Designing a minibinder against a Rotatin N-terminal domain protein

The binder covers a largely helical surface of a Rotatin N-terminal domain-containing protein from Rhodnius, where nonpolar side chains lie among lysines, arginines and asparagines. It is a minibinder of 66 residues in three helices. All structures and binding changes here come from a computer model judging predicted interfaces, and none is measured.

Target sequence: MSFMSGHKLLSRTLAISVMRNLVLNTSNKQKFIVADKLLQTISDLLLDGSIKEREIHDIALITWYLIANSHRGKNAIKAVGLASRLKFTITKDSNPNLMPLLNEILVILK

Starting binder: MIEEIFELVIKLIEGKDKSEEEYKKDLKEFVKKARKVYSSNGGSSEEARIQLGENNIDLLEKILKS

Structure prediction before any mutation:
Amino acid sequence: MSFMSGHKLLSRTLAISVMRNLVLNTSNKQKFIVADKLLQTISDLLLDGSIKEREIHDIALITWYLIANSHRGKNAIKAVGLASRLKFTITKDSNPNLMPLLNEILVILK
Amino acid sequence: MIEEIFELVIKLIEGKDKSEEEYKKDLKEFVKKARKVYSSNGGSSEEARIQLGENNIDLLEKILKS
Repeated sequence: MSFMSGHKLLSRTLAISVMRNLVLNTSNKQKFIVADKLLQTISDLLLDGSIKEREIHDIALITWYLIANSHRGKNAIKAVGLASRLKFTITKDSNPNLMPLLNEILVILK
Repeated sequence: MIEEIFELVIKLIEGKDKSEEEYKKDLKEFVKKARKVYSSNGGSSEEARIQLGENNIDLLEKILKS
């Protein structure tokens, strides 16, 4: 991995964490729910071999917040396959720290 | 605006094939816009600053200057 590639991966990870914190601001939630291209982009990133555990965790937190008390959020998350991709990625890697959050997401989406 | 941040996050995720110069340009704009959104939330206390993750923005700025 080149020095330039390492900086891009670190910058991507940090930018996703910045974005996660913005979704926790209630005034931004509605704008995230309708951001189809962004939701598709992070969904596709779950299938990228370079994805880091911190990025999976942040995407799961974003998902959890967007679906909480929101039928529109649930529909948007389902439309881009985010829930099923989170389930696949988290269970494949057998990360016990992420299982409670995954279970909460799956319960909400029932 | 938050929508501009969304577009910049997309660019940073999709930017693995961009030149270093082009990627840094997008990253500089992301840092600028993210700080504006965080500061427009009515000024931060020390606790709110920690919770809102301004440390991540500071780290991104450090990468830009490296």

Each round makes replacements in the binder and is compared with the reference, the best design up to that point.

1. What does F6L+E20I+S66L do to the starting design? It is predicted to impair binding severely. The binder's Phe6 lies against target Lys31, Phe32, Ala35 and Leu38, whereas leucine reaches only Phe32 and Leu38. Position 20 leaves target Met4, position 66 meets target Leu10 and Ser11, and the binder shifts. Losing the ring may loosen the first helix, though the other replacements could share the blame.

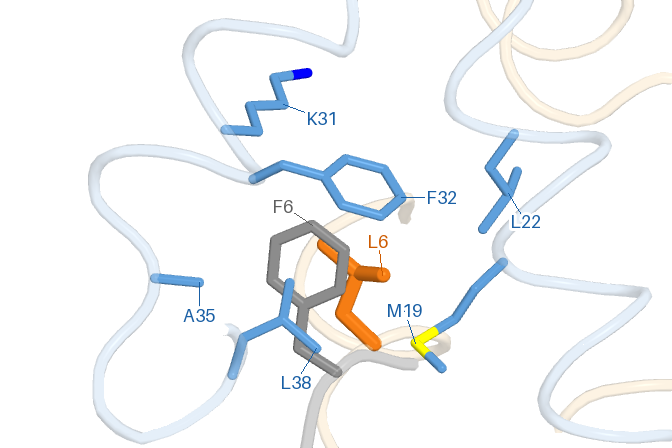
F6L beside target Lys31, Phe32, Ala35 and Leu38, with the old side chain gray, the new one orange and target residues blue. In every panel, a dashed line is a polar contact in that particular model; only those that persist from model to model count as bonds in the text.

2. How does L52E fare? It ranks better and becomes the reference. The leucine, in the third helix, only grazes target Asn21. Glutamate forms a salt bridge with target Arg20 and a hydrogen bond to Asn21, so the gain probably comes from giving this polar spot a complementary partner.

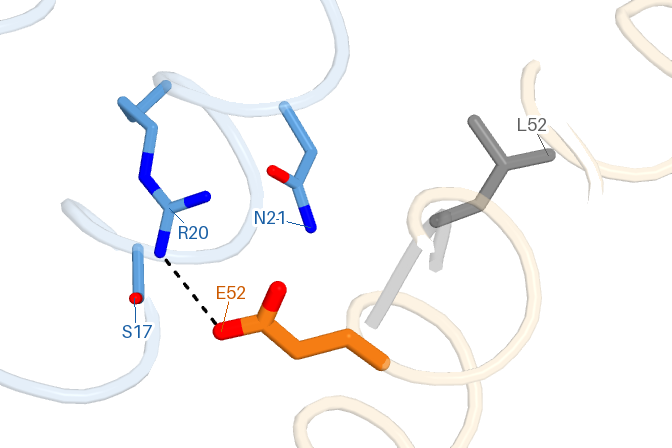
L52E near target Arg20 and Asn21, with the old binder laid onto the new pose.

3. What follows from I2S+I5Y+Y23E? The design scores far below the reference. The binder's Ile2 and Ile5 ordinarily rest against target Leu22, and its Tyr23 lies along target Lys8 and Ser11, hydrogen bonding to the Lys8 backbone. The variant cannot be placed reliably on the target, perhaps because both ends of the interface are disturbed at once.

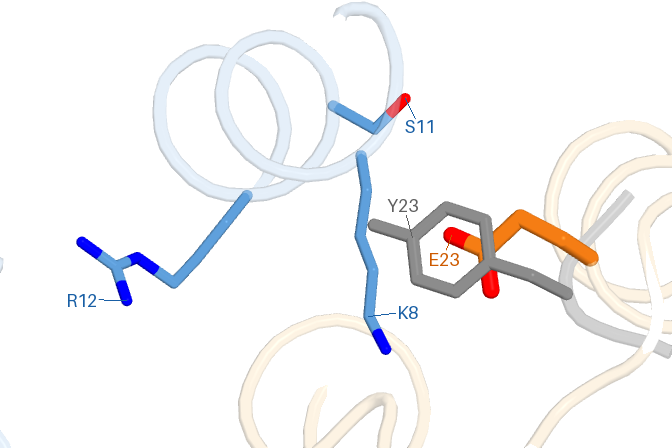
Y23E with target Lys8, Ser11 and Arg12.

4. And E3I+E20R? Predicted affinity decreases. Position 3 skims target Lys31 before and after, and position 20 stays against target Met4, so the contacts do not explain the loss. Removing acidic residues opposite a positively charged surface is one possible cause.

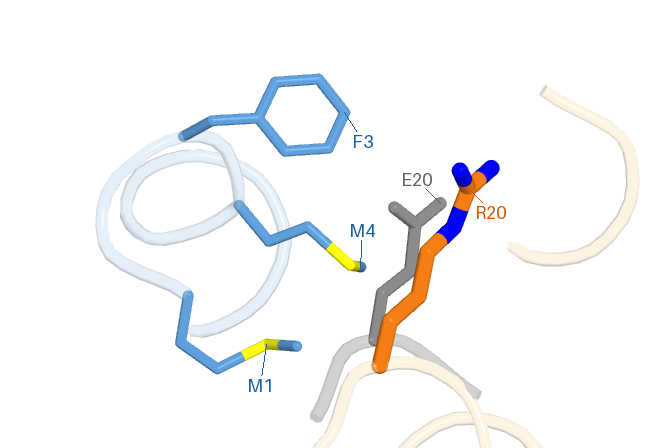
E20R with target Met1, Phe3 and Met4.

5. Where does Y38E+S66N rank? It ranks worse. The binder's Tyr38, in the second helix, covers target Val18 and Leu22 and hydrogen bonds to the Val18 backbone. Glutamate exchanges all this for a hydrogen bond to target Asn21, while the new Asn66 bonds to target His7. In this reference, the polar gains may not repay the lost nonpolar contact.

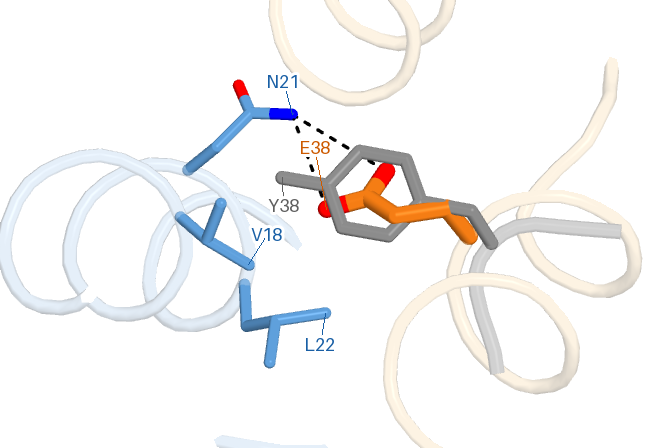
Y38E with target Val18, Asn21 and Leu22.

6. What comes of V9A+R49N+G53A? The set is predicted to improve binding and is carried forward. The binder's Ala9 keeps target Met19 but gives up Leu38. Its Asn49 hydrogen bonds to both the side chain and backbone of target Asn21, where arginine made a backbone bond, and its Ala53 settles against the same residue. A closer fit around Asn21 is a plausible cause, and alanine also suits a helix better than glycine, but no replacement is tested alone.

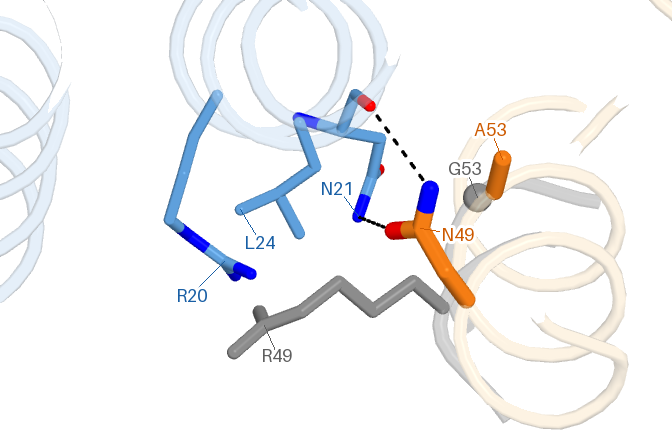
R49N and G53A with target Arg20, Asn21 and Leu24.

7. How does Y38E+I63V compare? It scores about level with the reference, which stands. The binder's Tyr38 now bonds to the backbone of target Asn21 and touches Leu22, and glutamate retains the Leu22 contact. Valine at 63 meets target His7 and Leu10 just as isoleucine does. The tyrosine seems dispensable in this setting.

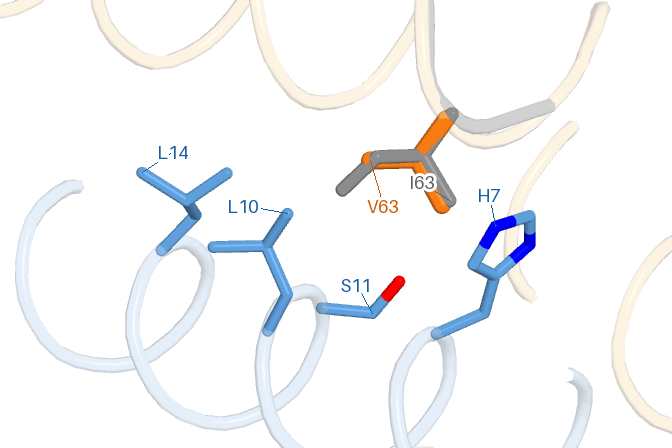
I63V with target His7, Leu10, Ser11 and Leu14.

8. What is the effect of N49R+L60I? It is computed to be unfavorable. Restoring arginine at 49 loses the hydrogen bonds to target Asn21 and the contact with Leu24. Isoleucine at 60, which branches closer to the backbone, loses the leucine's hold on target Ser11 and Leu14. Either change could account for the drop.

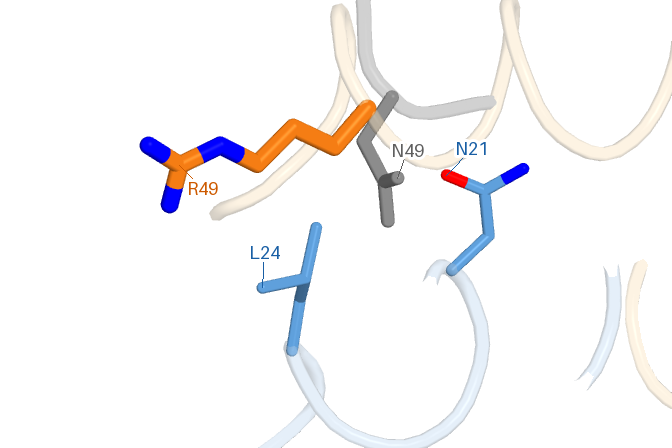
N49R with target Asn21 and Leu24.

9. What about Y23F+K32E+N56Q? Predicted affinity is essentially unchanged. Phenylalanine at 23 cannot hydrogen bond to target Lys8 but still lies against it and Ser11, suggesting that the ring matters more than the hydroxyl. Glutamine at 56 trades a bond to target Asn21 for one to the Val18 backbone, and the binder's Asn49 loses its bonds to Asn21. Position 32 stays clear of the target.

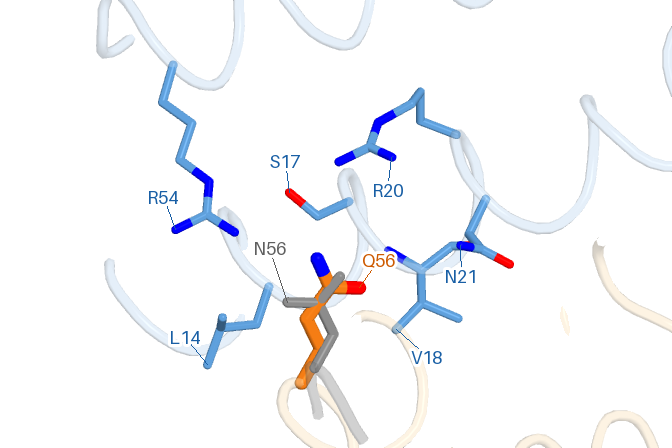
N56Q with target Ser17, Val18 and Asn21.

10. What happens with E3F? It ranks about the same. The glutamate hardly reaches target Lys31, while phenylalanine lies against Lys31 and Val34. Elsewhere the binder's Ile2 leaves target Leu22 and contacts near the target's N-terminus rearrange, which may cancel any gain.

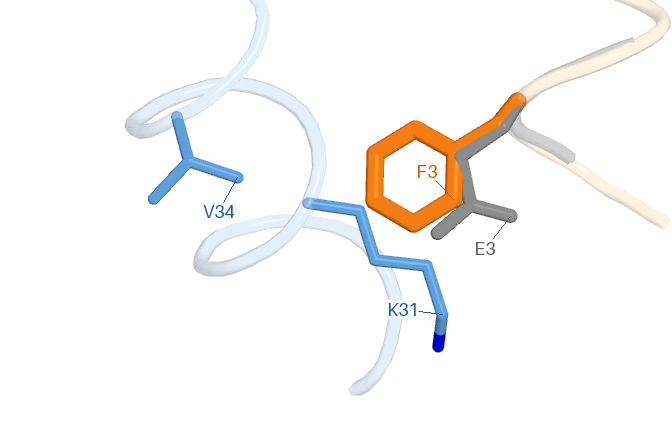
E3F with target Lys31 and Val34.

11. How does Y23F+E52K score? It scores below the reference. The ring at 23 again stays on target Lys8 and Ser11, but lysine at 52 gives up the salt bridge and brings a positive charge near target Arg20. Since Y23F is tolerated in round 9, the charge reversal is the likelier cause.

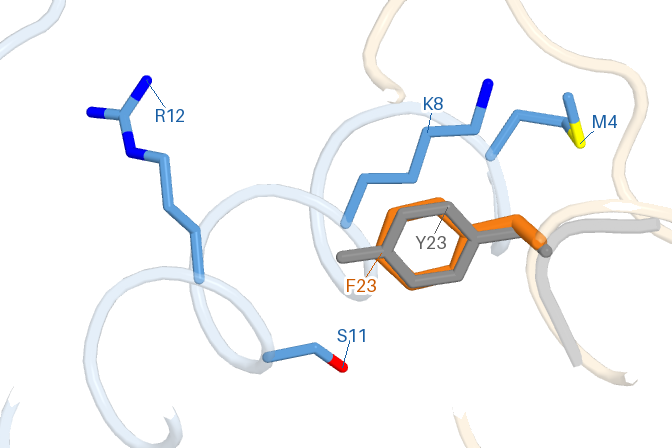
Y23F with target Met4, Lys8 and Ser11.

12. What does I10Y+I13W bring? Predicted affinity decreases sharply. Tyrosine at 10 touches target Thr41 in place of Lys37 and Leu38. Tryptophan at 13 keeps the isoleucine's target neighbors, Arg12, Ile16, Thr41 and Leu45, and adds Ala15, Met19 and Ile42. Yet the binder's Lys16 and Lys18 lose their backbone hydrogen bonds to target Lys8, so the bulky rings may be levering the adjoining loop away.

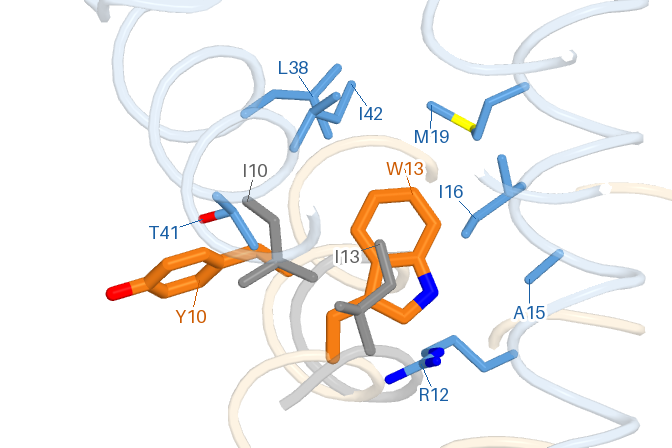
I13W and I10Y with target Arg12, Ile16, Met19, Leu38 and Thr41.

13. How does Y38A+N41L turn out? The pair is computed to be favorable and makes the new reference. Alanine at 38 drops the tyrosine's contacts with target Asn21 and Leu22, while leucine at 41 reaches target Asn25, which the asparagine no longer holds steadily. The binder's Ile5 now meets target Leu22, and its Glu52 and Ala53 engage Asn21 more fully. Removing the ring may let these neighbors settle, though the leucine could equally be responsible.

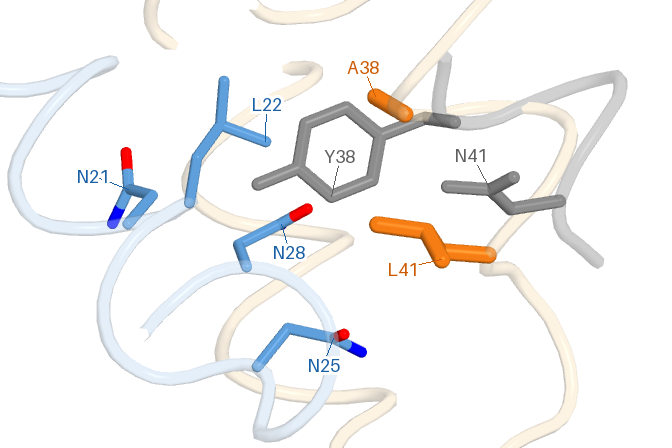
Y38A and N41L with target Asn21, Leu22 and Asn25.

14. Does K16R change anything? The prediction hardly moves. This loop residue keeps its backbone hydrogen bond to target Lys8. Arginine adds a salt bridge to target Asp48 but also approaches the like-charged Arg12, and the two effects may offset each other.

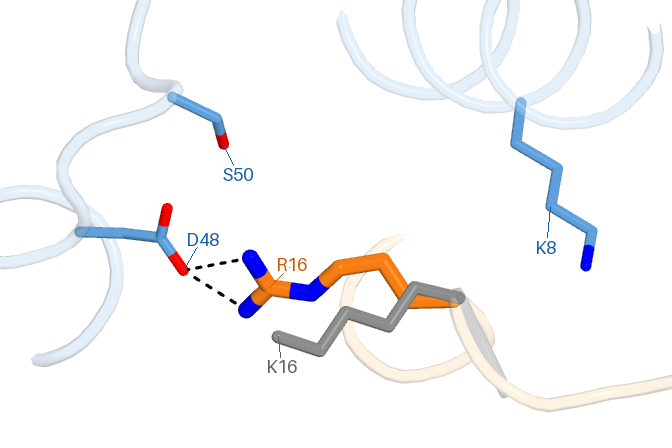
K16R with target Lys8, Asp48 and Ser50.

15. What does L59E do? It is computed to be roughly neutral. Glutamate lies against target Leu14 as leucine does, presumably through the carbon part of its side chain, so position 59 appears undemanding.

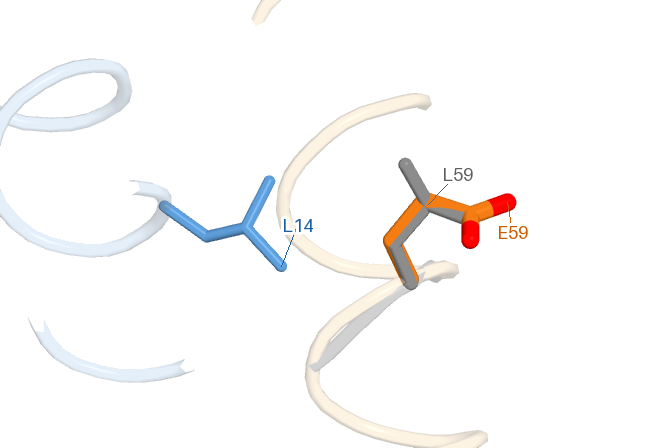
L59E beside target Leu14.

16. Where does E14D+E52K+L60A land? It ranks far worse. The shorter aspartate at 14 loses the hydrogen bond to target Thr41, and lysine at 52 again forfeits the Arg20 salt bridge. Alanine at 60 scarcely reaches target Leu14 and leaves Ser11. The losses probably add up, but their shares cannot be separated.

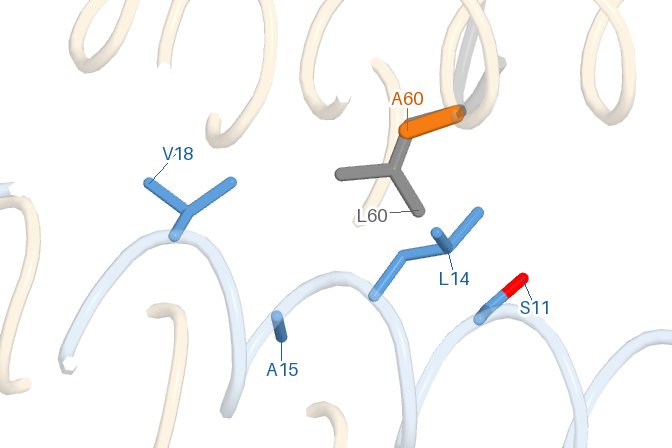
L60A with target Ser11, Leu14, Ala15 and Val18.

17. And N49S+S66D? The design scores on a par with the reference. Serine at 49 keeps the bond to the backbone of target Asn21 and the contact with Leu24, apparently enough to stand in for asparagine. Aspartate at 66 touches target His7 without the serine's hydrogen bond.

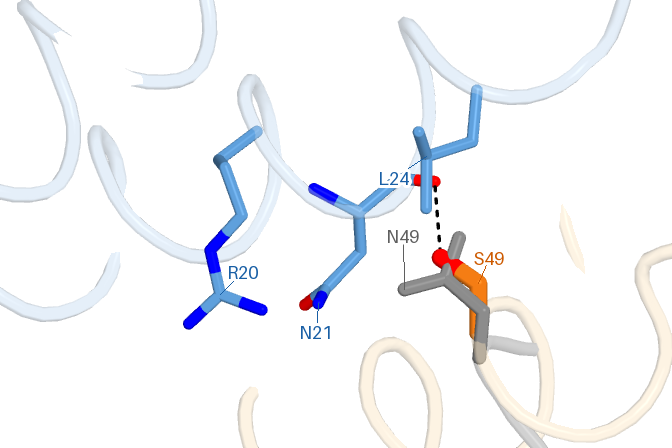
N49S with target Arg20, Asn21 and Leu24.

18. What results from I5N+E52Y+L59M? The combination is predicted to impair binding. Asparagine at 5 keeps target Met19 but loses Leu22, and tyrosine at 52 makes no salt bridge and only brushes target Asn21. Methionine at 59 still meets target Leu14, which points toward the other two replacements.

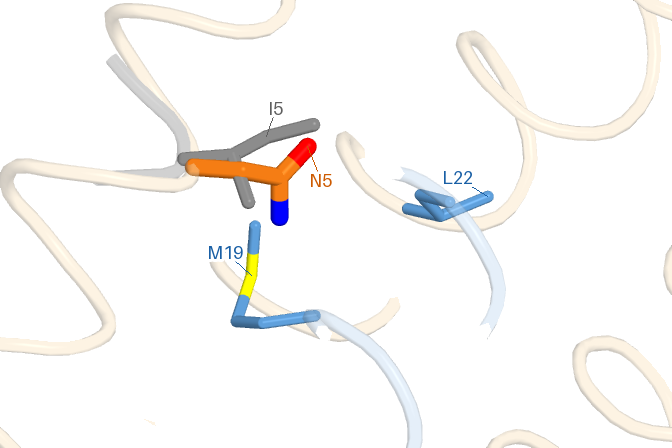
I5N with target Met19 and Leu22.

19. How does E52Y+L59S compare? Predicted affinity decreases. Serine at 59 remains against target Leu14, while tyrosine at 52 again loses the link to Arg20, and the binder's Ile5 slips off target Leu22. Every variant that gives up the glutamate ranks worse, supporting its role, although each also carries other replacements.

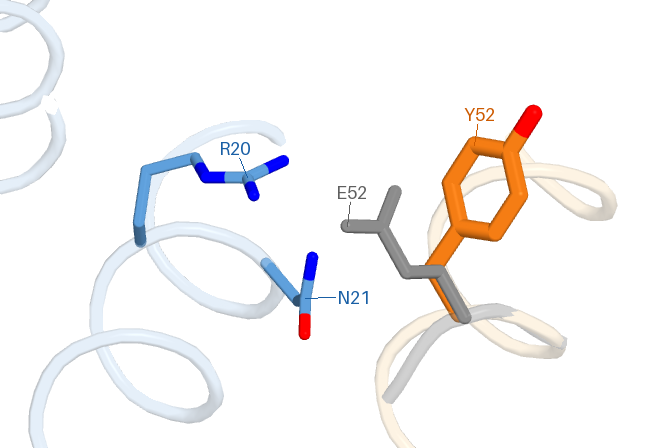
E52Y with target Arg20 and Asn21.

The best design is the one from round 13, carrying V9A+Y38A+N41L+R49N+L52E+G53A. It ranks far better than the start, and its interface is predicted with confidence.

Final binder: MIEEIFELAIKLIEGKDKSEEEYKKDLKEFVKKARKVASSLGGSSEEANIQEAENNIDLLEKILKS

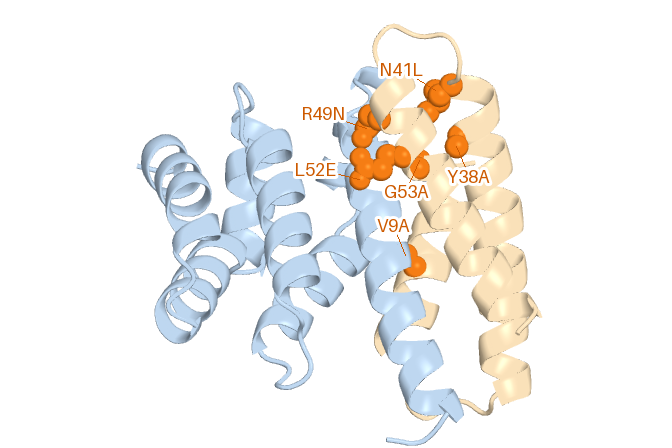
The whole final complex, with the target pale blue, the binder pale orange and side chains that differ from the start as orange spheres.

What, then, does this target want from a binder? The predictions favor a nonpolar first helix, with the binder's Ile5 and Phe6 over target Met19, Leu22 and Phe32, and its Ile10 and Ile13 toward target Leu38, Thr41 and Leu45. They also favor an aromatic ring at 23 and loop backbone bonds at target Lys8, with leucine at 60 against target Ser11 and Leu14.

At the polar patch, the clearest predicted preference is glutamate at 52, paired with target Arg20. Around target Asn21 and Asn25, the favored design has a small hydrogen-bonding residue at 49, alanine at 53, and alanine at 38 together with leucine at 41. Binder positions 16 and 59 appear tolerant.

The predictions argue against lysine or tyrosine at 52, large rings at 10 and 13 together, and trimming the side chains at 6 or 60, though these warnings all come from combined replacements. Extra contacts alone do not raise predicted affinity, particularly when they disturb those already in place.